The target is DNA topoisomerase III from Campylobacterales, possibly a single domain of it.

Target sequence: MQKLTNFKKNKGNEMAITCPNCKKGTLKKGEKMVYCSEYKPTKNGDKWTNEGSCDFRIMFDQSKIFGKNLTPADIKNIVDGGTIENGQKKLSLDLDNKDFFVKIEKEEDEDL

Starting nanobody, numbered sequentially along the chain: EVQLVESGGGLVQAGGSLRLSCVASGILDSSRSMAWYRQPPGNERDWVATIMGSLPFYADSVKGRFTVSRDNAKNTLYLQMNSLEPEDTATYYCWDYRYYIWGQGTLVTVSS

Folding the sequences together gives this model.
Amino acid sequence: MQKLTNFKKNKGNEMAITCPNCKKGTLKKGEKMVYCSEYKPTKNGDKWTNEGSCDFRIMFDQSKIFGKNLTPADIKNIVDGGTIENGQKKLSLDLDNKDFFVKIEKEEDEDL
Amino acid sequence: EVQLVESGGGLVQAGGSLRLSCVASGILDSSRSMAWYRQPPGNERDWVATIMGSLPFYADSVKGRFTVSRDNAKNTLYLQMNSLEPEDTATYYCWDYRYYIWGQGTLVTVSS
């Protein structure tokens, strides 16, 4: 008899948010990132390739450039069009940045 | 396949300058973000600088002395290092955020 175990096992990492990049997948919470359900990275030798139809992902660890890590709630916020602040820095969604999918802007006067 | 090759390291006296290069072969996407890291003897790799799209970002310890830049026509990332200090002695590594690969490293030794 088939059980309903498959129905239940994805709810722990689902965010119930449509992917803003492909508009077909849903966002999942992984250990290190939020990613589109259609993002399917595979390591072949020393190289990562994506076997899926979408490459949307945002890493939680933004400590080096932005200065702090993001939570899943922060990522939901920027997907909804919001902005995360850390001091003079602002982080927002950037679908044109295929490496990070975020942009970081600095508002300190001395950097103008 | 995709490879990163660093060059330009060497022995230099404190106060001197070096320019490191990282040539990315097999990569056709010139919009990618890249970084420099360094590993001092006996220590972990530390972040040095990142170019995100067209925007450079630096660790506090190198800000004002180092400049990261990129020549997309040559698929080359540069690190201009000025006012070198003995504490800058390390193996310098190039990192590619798109493919998650490291180069082999180039040794910089700064003597007092």
């Amino acid at each position: 008899m088939q059980k309903l175990t498959n129905f239940k096992k994805n709810k722990g990492n689902e965010m119930a948010i449509t992917c803003p990049n492909c508009k077909k997948g849903t966002l999942k919470k992984g250990e290190k990132m939020v990613y589109c359900s259609e993002y399917k990275p595979t390591k072949n030798g020393d190289k990562w390739t994506n076997e899926g139809s979408c490459d949307f992902r945002i890493m939680f660890d933004q400590s080096k450039i932005f200065g702090k890590n993001l939570t899943p709630a922060d990522i939901k916020n920027i997907v909804d069009g919001g902005t995360i602040e850390n001091g003079q820095k602002k982080l927002s969604l950037d679908l044109d940045n295929k490496d990070f999918f975020v942009k970081i802007e600095k508002e300190e006067d001395e950097d103008l | 396949e995709v490879q990163l090759v660093e060059s330009g390291g060497g022995l230099v006296q404190a106060g001197g300058s070096l320019r490191l290069s990282c040539v990315a072969s097999g990569i056709l996407d010139s919009s990618r973000s890249m970084a420099w890291y360094r590993q001092p003897p006996g220590n972990e790799r530390d972040w040095v600088a990142t170019i995100m799209g067209s925007l450079p970002f630096y660790a506090d310890s190198v800000k004002g002395r180092f400049t990261v830049s990129r020549d997309n026509a040559k698929n080359t990332l540069y690190l201009q290092m000025n006012s070198l200090e003995p504490e800058d002695t390390a193996t310098y590594y190039c990192w590619d955020y798109r493919y998650y690969i490291w180069g082999q490293g180039t040794l910089v030794t700064v003597s007092s």

All structures and outcomes here come from computer prediction, and none has been measured in an experiment.

## Variant 1: R98L

Problem: The starting design is the first incumbent, the design to beat. Its CDR3 residue R98 lies against target D99 and forms a salt bridge with it. What does the replacement R98L do?

Solution: The variant is a poorer predicted binder and is dropped. It cannot be placed reliably on the target, probably because uncharged leucine cannot pair with the aspartate.

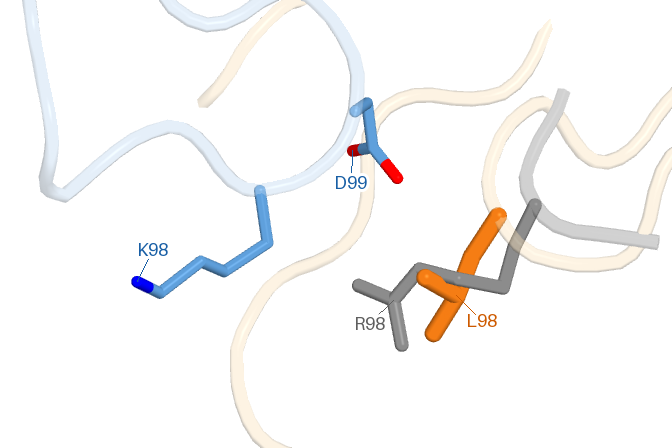
R98L near target K98 and D99, with the old side chain gray, the new one orange and target residues blue, as in all the close-ups. In every panel, a dashed line is a polar contact in that particular model; the text follows the consensus of the predictions, so the two can differ.

## Variant 2: Y97S

Problem: Next door in CDR3, Y97 rests against target F100. How does Y97S fare?

Solution: It gives a poorer predicted binder, so tyrosine stays. The binding position becomes uncertain, and serine is likely too small to cover the phenylalanine ring.

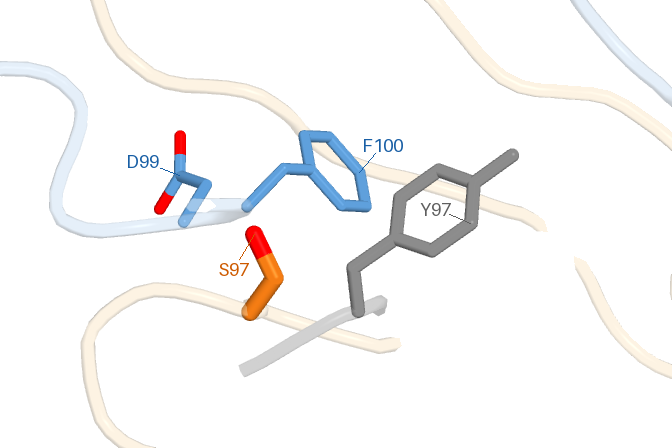
Y97S with target D99 and F100.

## Variant 3: R98A

Problem: R98A trims the binder's salt-bridge partner for target D99 to a methyl group. What follows?

Solution: The incumbent stays, as this is a poorer predicted binder. No dependable binding arrangement emerges. Alanine, like leucine, lacks the charge that appears to hold D99.

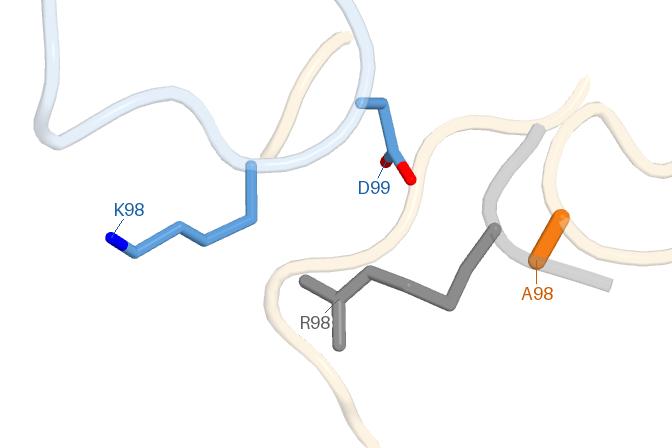
R98A with target K98 and D99.

## Variant 4: Y97R

Problem: Y97R exchanges the binder's ring beside target F100 for a long, positive side chain. What is the effect?

Solution: The result is a poorer predicted binder, and it is set aside. Its placement is unreliable. Although acidic target D99 is nearby, the failure of both serine and arginine suggests that the ring matters here.

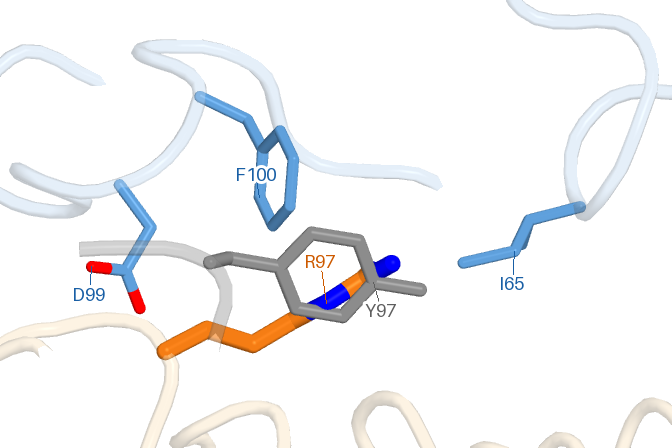
Y97R with target I65, D99 and F100.

## Variant 5: S33V

Problem: S33 in CDR1 touches target D99 and F100 and shares a backbone hydrogen bond with D99. How does S33V compare?

Solution: Valine makes a poorer predicted binder and is not kept. The complex is left in doubt. A branched, nonpolar side chain may crowd this spot and suit the aspartate less than a hydroxyl does.

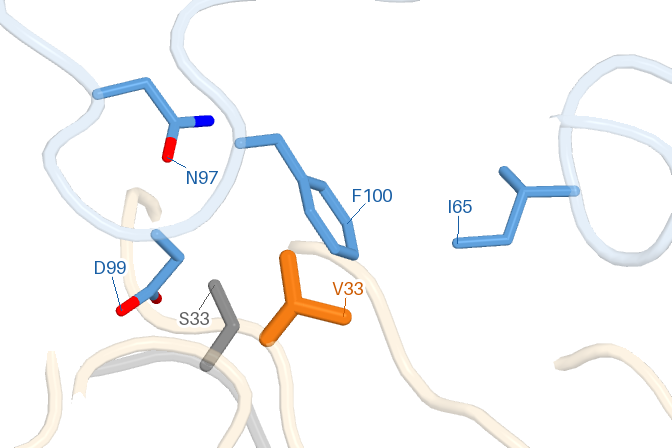
S33V with target I65, N97, D99 and F100.

## Variant 6: S33G

Problem: S33G removes the side chain from this same binder position against target D99 and F100. What happens?

Solution: This too is a poorer predicted binder, and serine remains. The variant finds no trustworthy fit. Crowding cannot explain glycine's result, so the hydroxyl, which both replacements lack, may be what counts.

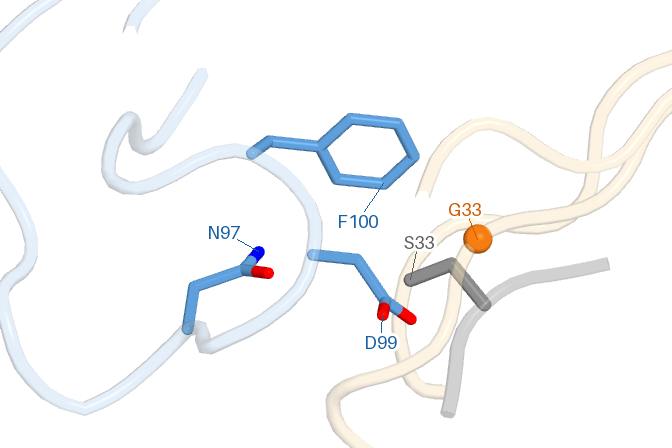
S33G with target N97, D99 and F100.

## Variant 7: S31N

Problem: S31 in CDR1 only grazes target D99. What comes of S31N?

Solution: The variant is a better predicted binder and becomes the incumbent. N31 still only grazes D99, but elsewhere binder M52 gains contact with target V102 and binder R98 with target K98, while binder E1 loses its salt bridge to target K47. The benefit may be indirect, through a small shift in how the nanobody sits.

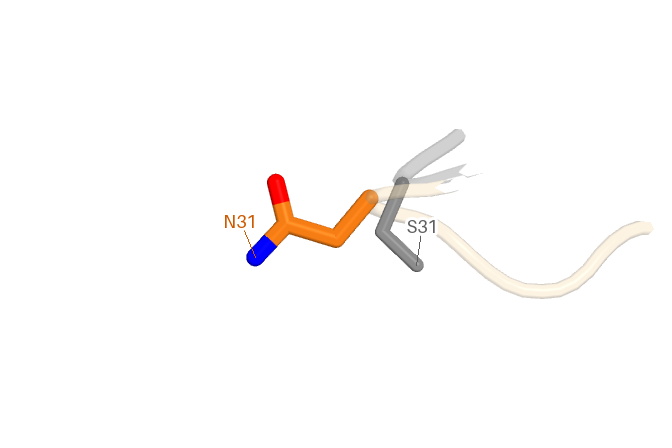
S31N, with no target residue close enough to draw.

## Variant 8: Y97S

Problem: With N31 in place, binder Y97 lies against both target D99 and F100. What does Y97S do in this setting?

Solution: It yields a much poorer predicted binder and is discarded. Once more the binding position is uncertain, consistent with the large ring supporting this part of the interface.

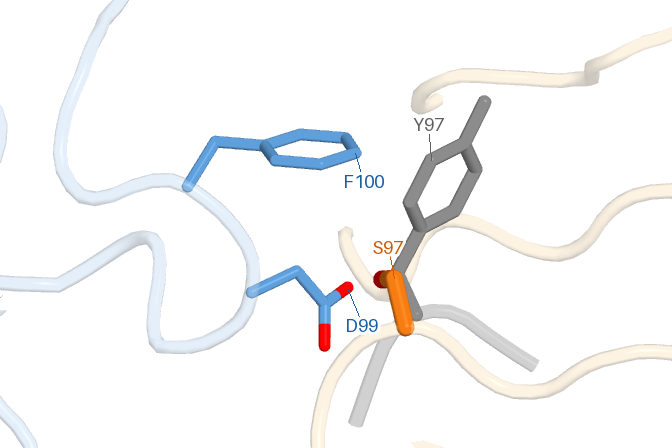
Y97S with target D99 and F100.

## Variant 9: S30D

Problem: S30 in CDR1 makes no lasting contact with the target. Does S30D change anything?

Solution: The variant is a poorer predicted binder, so S30 stays. D30 also stays clear of the target, yet binder W47 loses contact with target I65 and binder R98 with target K98. An added negative charge may be unwelcome facing the acidic target loop, though no direct contact shows this.

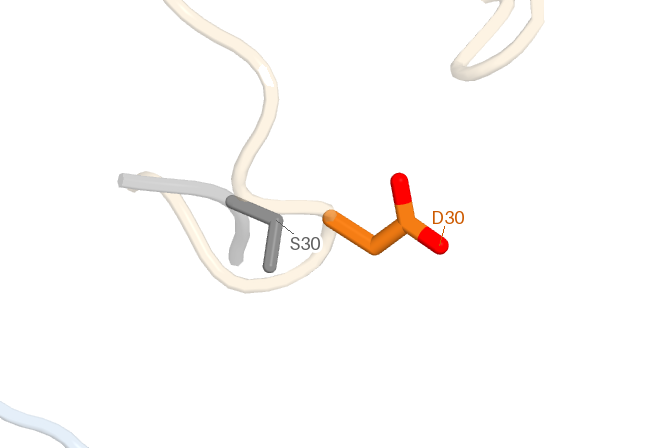
S30D, with no target residue near enough to show.

## Variant 10: R98L

Problem: Binder R98 now touches target K98 and D99, with its salt bridge to D99 intact. How does R98L fare on this incumbent?

Solution: A much poorer predicted binder results, and arginine is retained. The variant cannot be positioned with confidence, again suggesting that a hydrophobic side chain is no substitute for the charge pair.

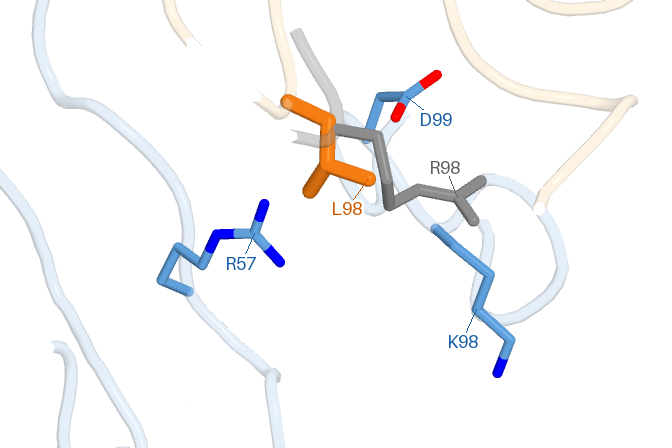
R98L with target R57, K98 and D99.

## Variant 11: Y99F

Problem: Binder Y99 in CDR3 brushes target W48. What is the effect of Y99F, which removes only the hydroxyl?

Solution: This is a much poorer predicted binder, and the incumbent stands. F99 brushes W48 just as tyrosine does, so the contacts do not explain the loss.

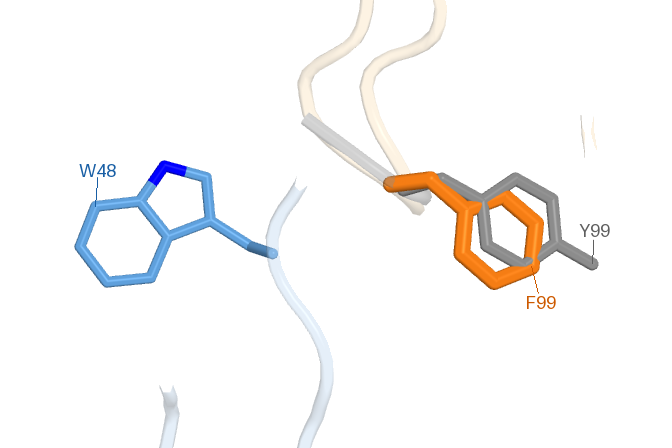
Y99F with target W48.

## Variant 12: R98S

Problem: R98S puts a small polar residue where the binder's arginine meets target K98 and bridges to D99. How does it compare?

Solution: Serine gives a much poorer predicted binder and is rejected. No reliable complex is modelled. Polarity alone seems insufficient without arginine's reach and charge.

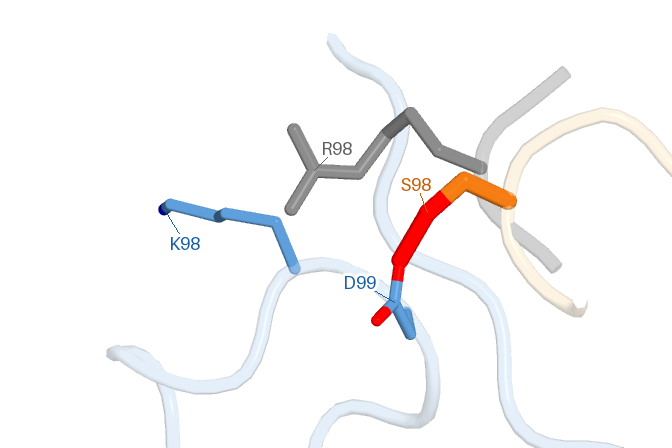
R98S with target K98 and D99.

## Variant 13: F57L

Problem: F57 in CDR2 nestles against target I65, in a loop, and I104, in a strand. What does F57L do?

Solution: The variant is a much poorer predicted binder, so phenylalanine stays. Its placement is doubtful. Leucine is also hydrophobic, but may lack the broad, flat surface to span both isoleucines.

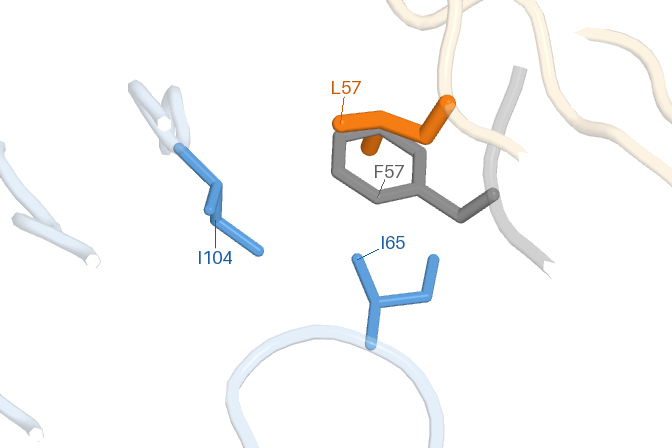
F57L with target I65 and I104.

## Variant 14: Y100T

Problem: In the incumbent, CDR3 residue Y100 has only glancing contact with target W48 and R57. What follows from Y100T?

Solution: Threonine makes a better predicted binder, and the new incumbent carries it along with N31. T100 has no consistent target contact, and binder R98 no longer touches target K98. The tyrosine appears dispensable, but the contacts leave the gain unexplained.

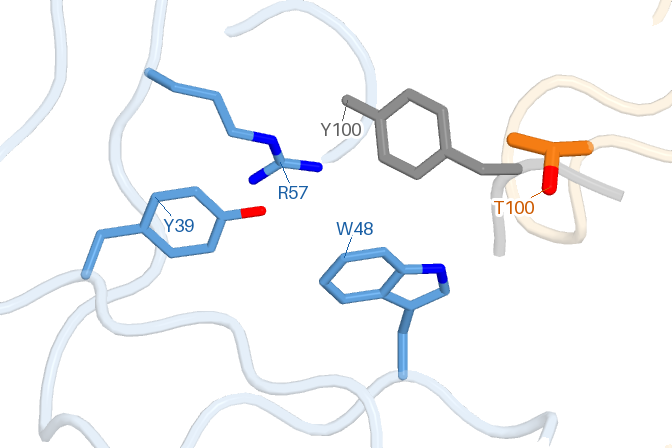
Y100T with target Y39, W48 and R57.

## Variant 15: G53Q

Problem: G53 in CDR2 has no persistent contact with the target. How does G53Q fare?

Solution: It is a better predicted binder, and Q53 joins N31 and T100 in the incumbent. The glutamine reaches target N97 and lies against it. A long, neutral, polar side chain probably suits this polar loop, adding contact that glycine cannot offer.

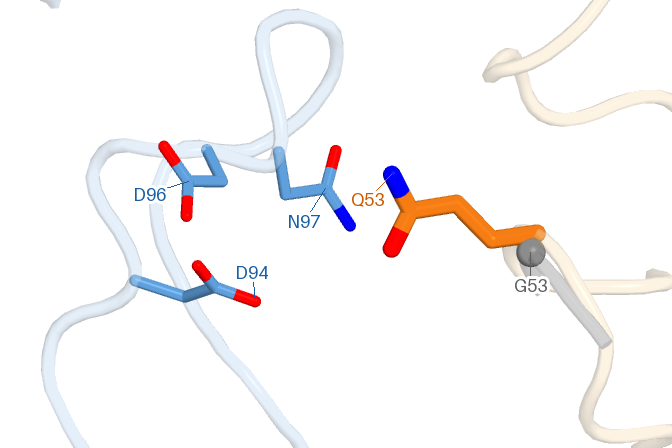
G53Q with target D94, D96 and N97.

## Variant 16: R98L

Problem: Binder R98 still touches target D99 and forms the salt bridge. What does R98L do alongside N31, Q53 and T100?

Solution: The variant is a much poorer predicted binder and is not carried forward. This time it can be placed, with a backbone hydrogen bond between L98 and target D99. However, the salt bridge is gone and binder M52 loses target V102. The backbone bond apparently cannot make up for the charge pair.

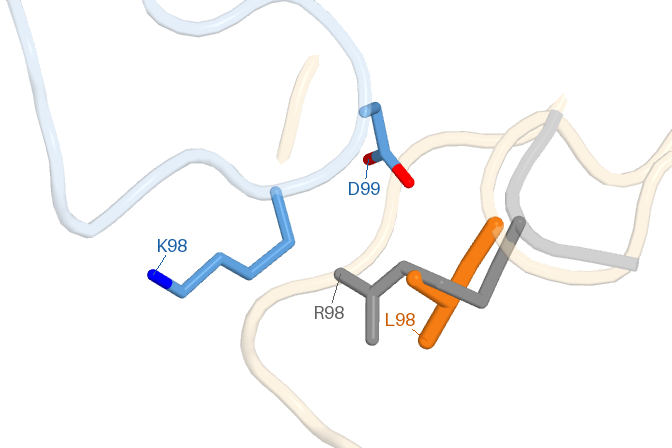
R98L with target K98 and D99.

## Variant 17: F57Y

Problem: F57Y adds a hydroxyl to the binder ring that spans target I65 and I104. What is the outcome?

Solution: Tyrosine produces a much poorer predicted binder, leaving the incumbent unchanged. Y57 keeps the I65 contact but trades its packing against I104 for a hydrogen bond to that residue's backbone. Together with F57L, this suggests that the site favors a wholly nonpolar ring.

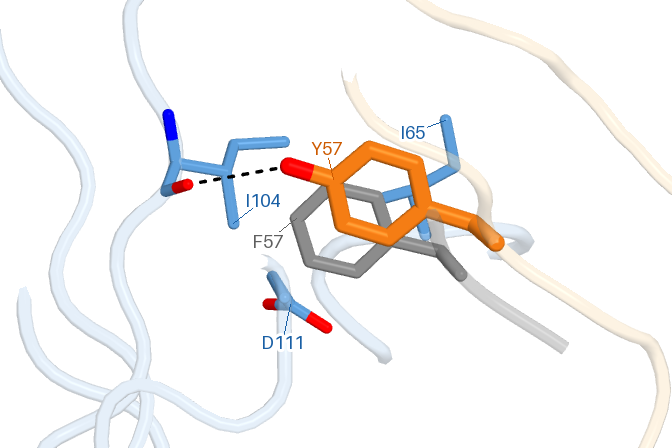
F57Y with target I65, I104 and D111.

## What the target wants

The best design is variant 15, which carries S31N, G53Q and Y100T. It is a much better predicted binder than the start, although its modelled interface is only moderately certain.

Final sequence: EVQLVESGGGLVQAGGSLRLSCVASGILDSNRSMAWYRQPPGNERDWVATIMQSLPFYADSVKGRFTVSRDNAKNTLYLQMNSLEPEDTATYYCWDYRYTIWGQGTLVTVSS

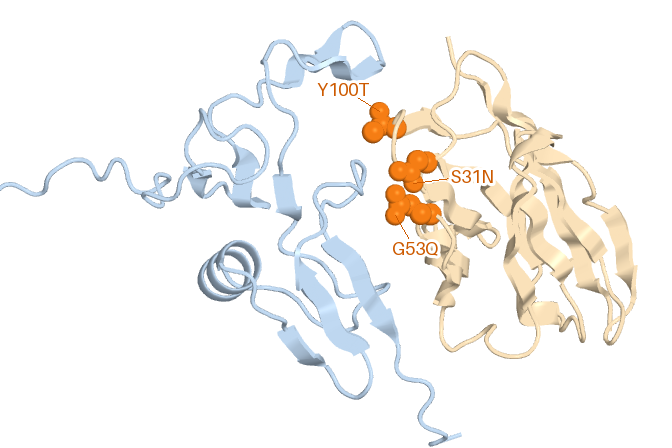
The final complex, with the target pale blue, the binder pale orange and the side chains that differ from the start as orange spheres.

The predictions favor a binder that grips the target's D99 and F100 loop. That calls for a long, positive arginine at binder position 98 to pair with D99, and an aromatic tyrosine at 97 to lie against both residues. A small serine at 33 completes the grip, touching F100 and, in the final model, hydrogen bonding to D99 through both backbone and side chain.

The adjoining hydrophobic surface appears to want nonpolar cover. Binder F57 spans target I65 and I104, and neither leucine nor tyrosine matches it. Binder M52 meets target F100, V102 and I104, while binder W47 and T50 lie against target I65, though these positions are never varied.

The predicted gains come at the edges: a polar glutamine at binder position 53 that reaches target N97, plus asparagine at 31 and threonine at 100, whose benefits are less clearly explained. The predictions argue against removing the charge at binder position 98, losing the ring at 97, or replacing S33 or F57. They also disfavor aspartate at 30 and phenylalanine at 99, so even a residue with little or no target contact is not necessarily free to change.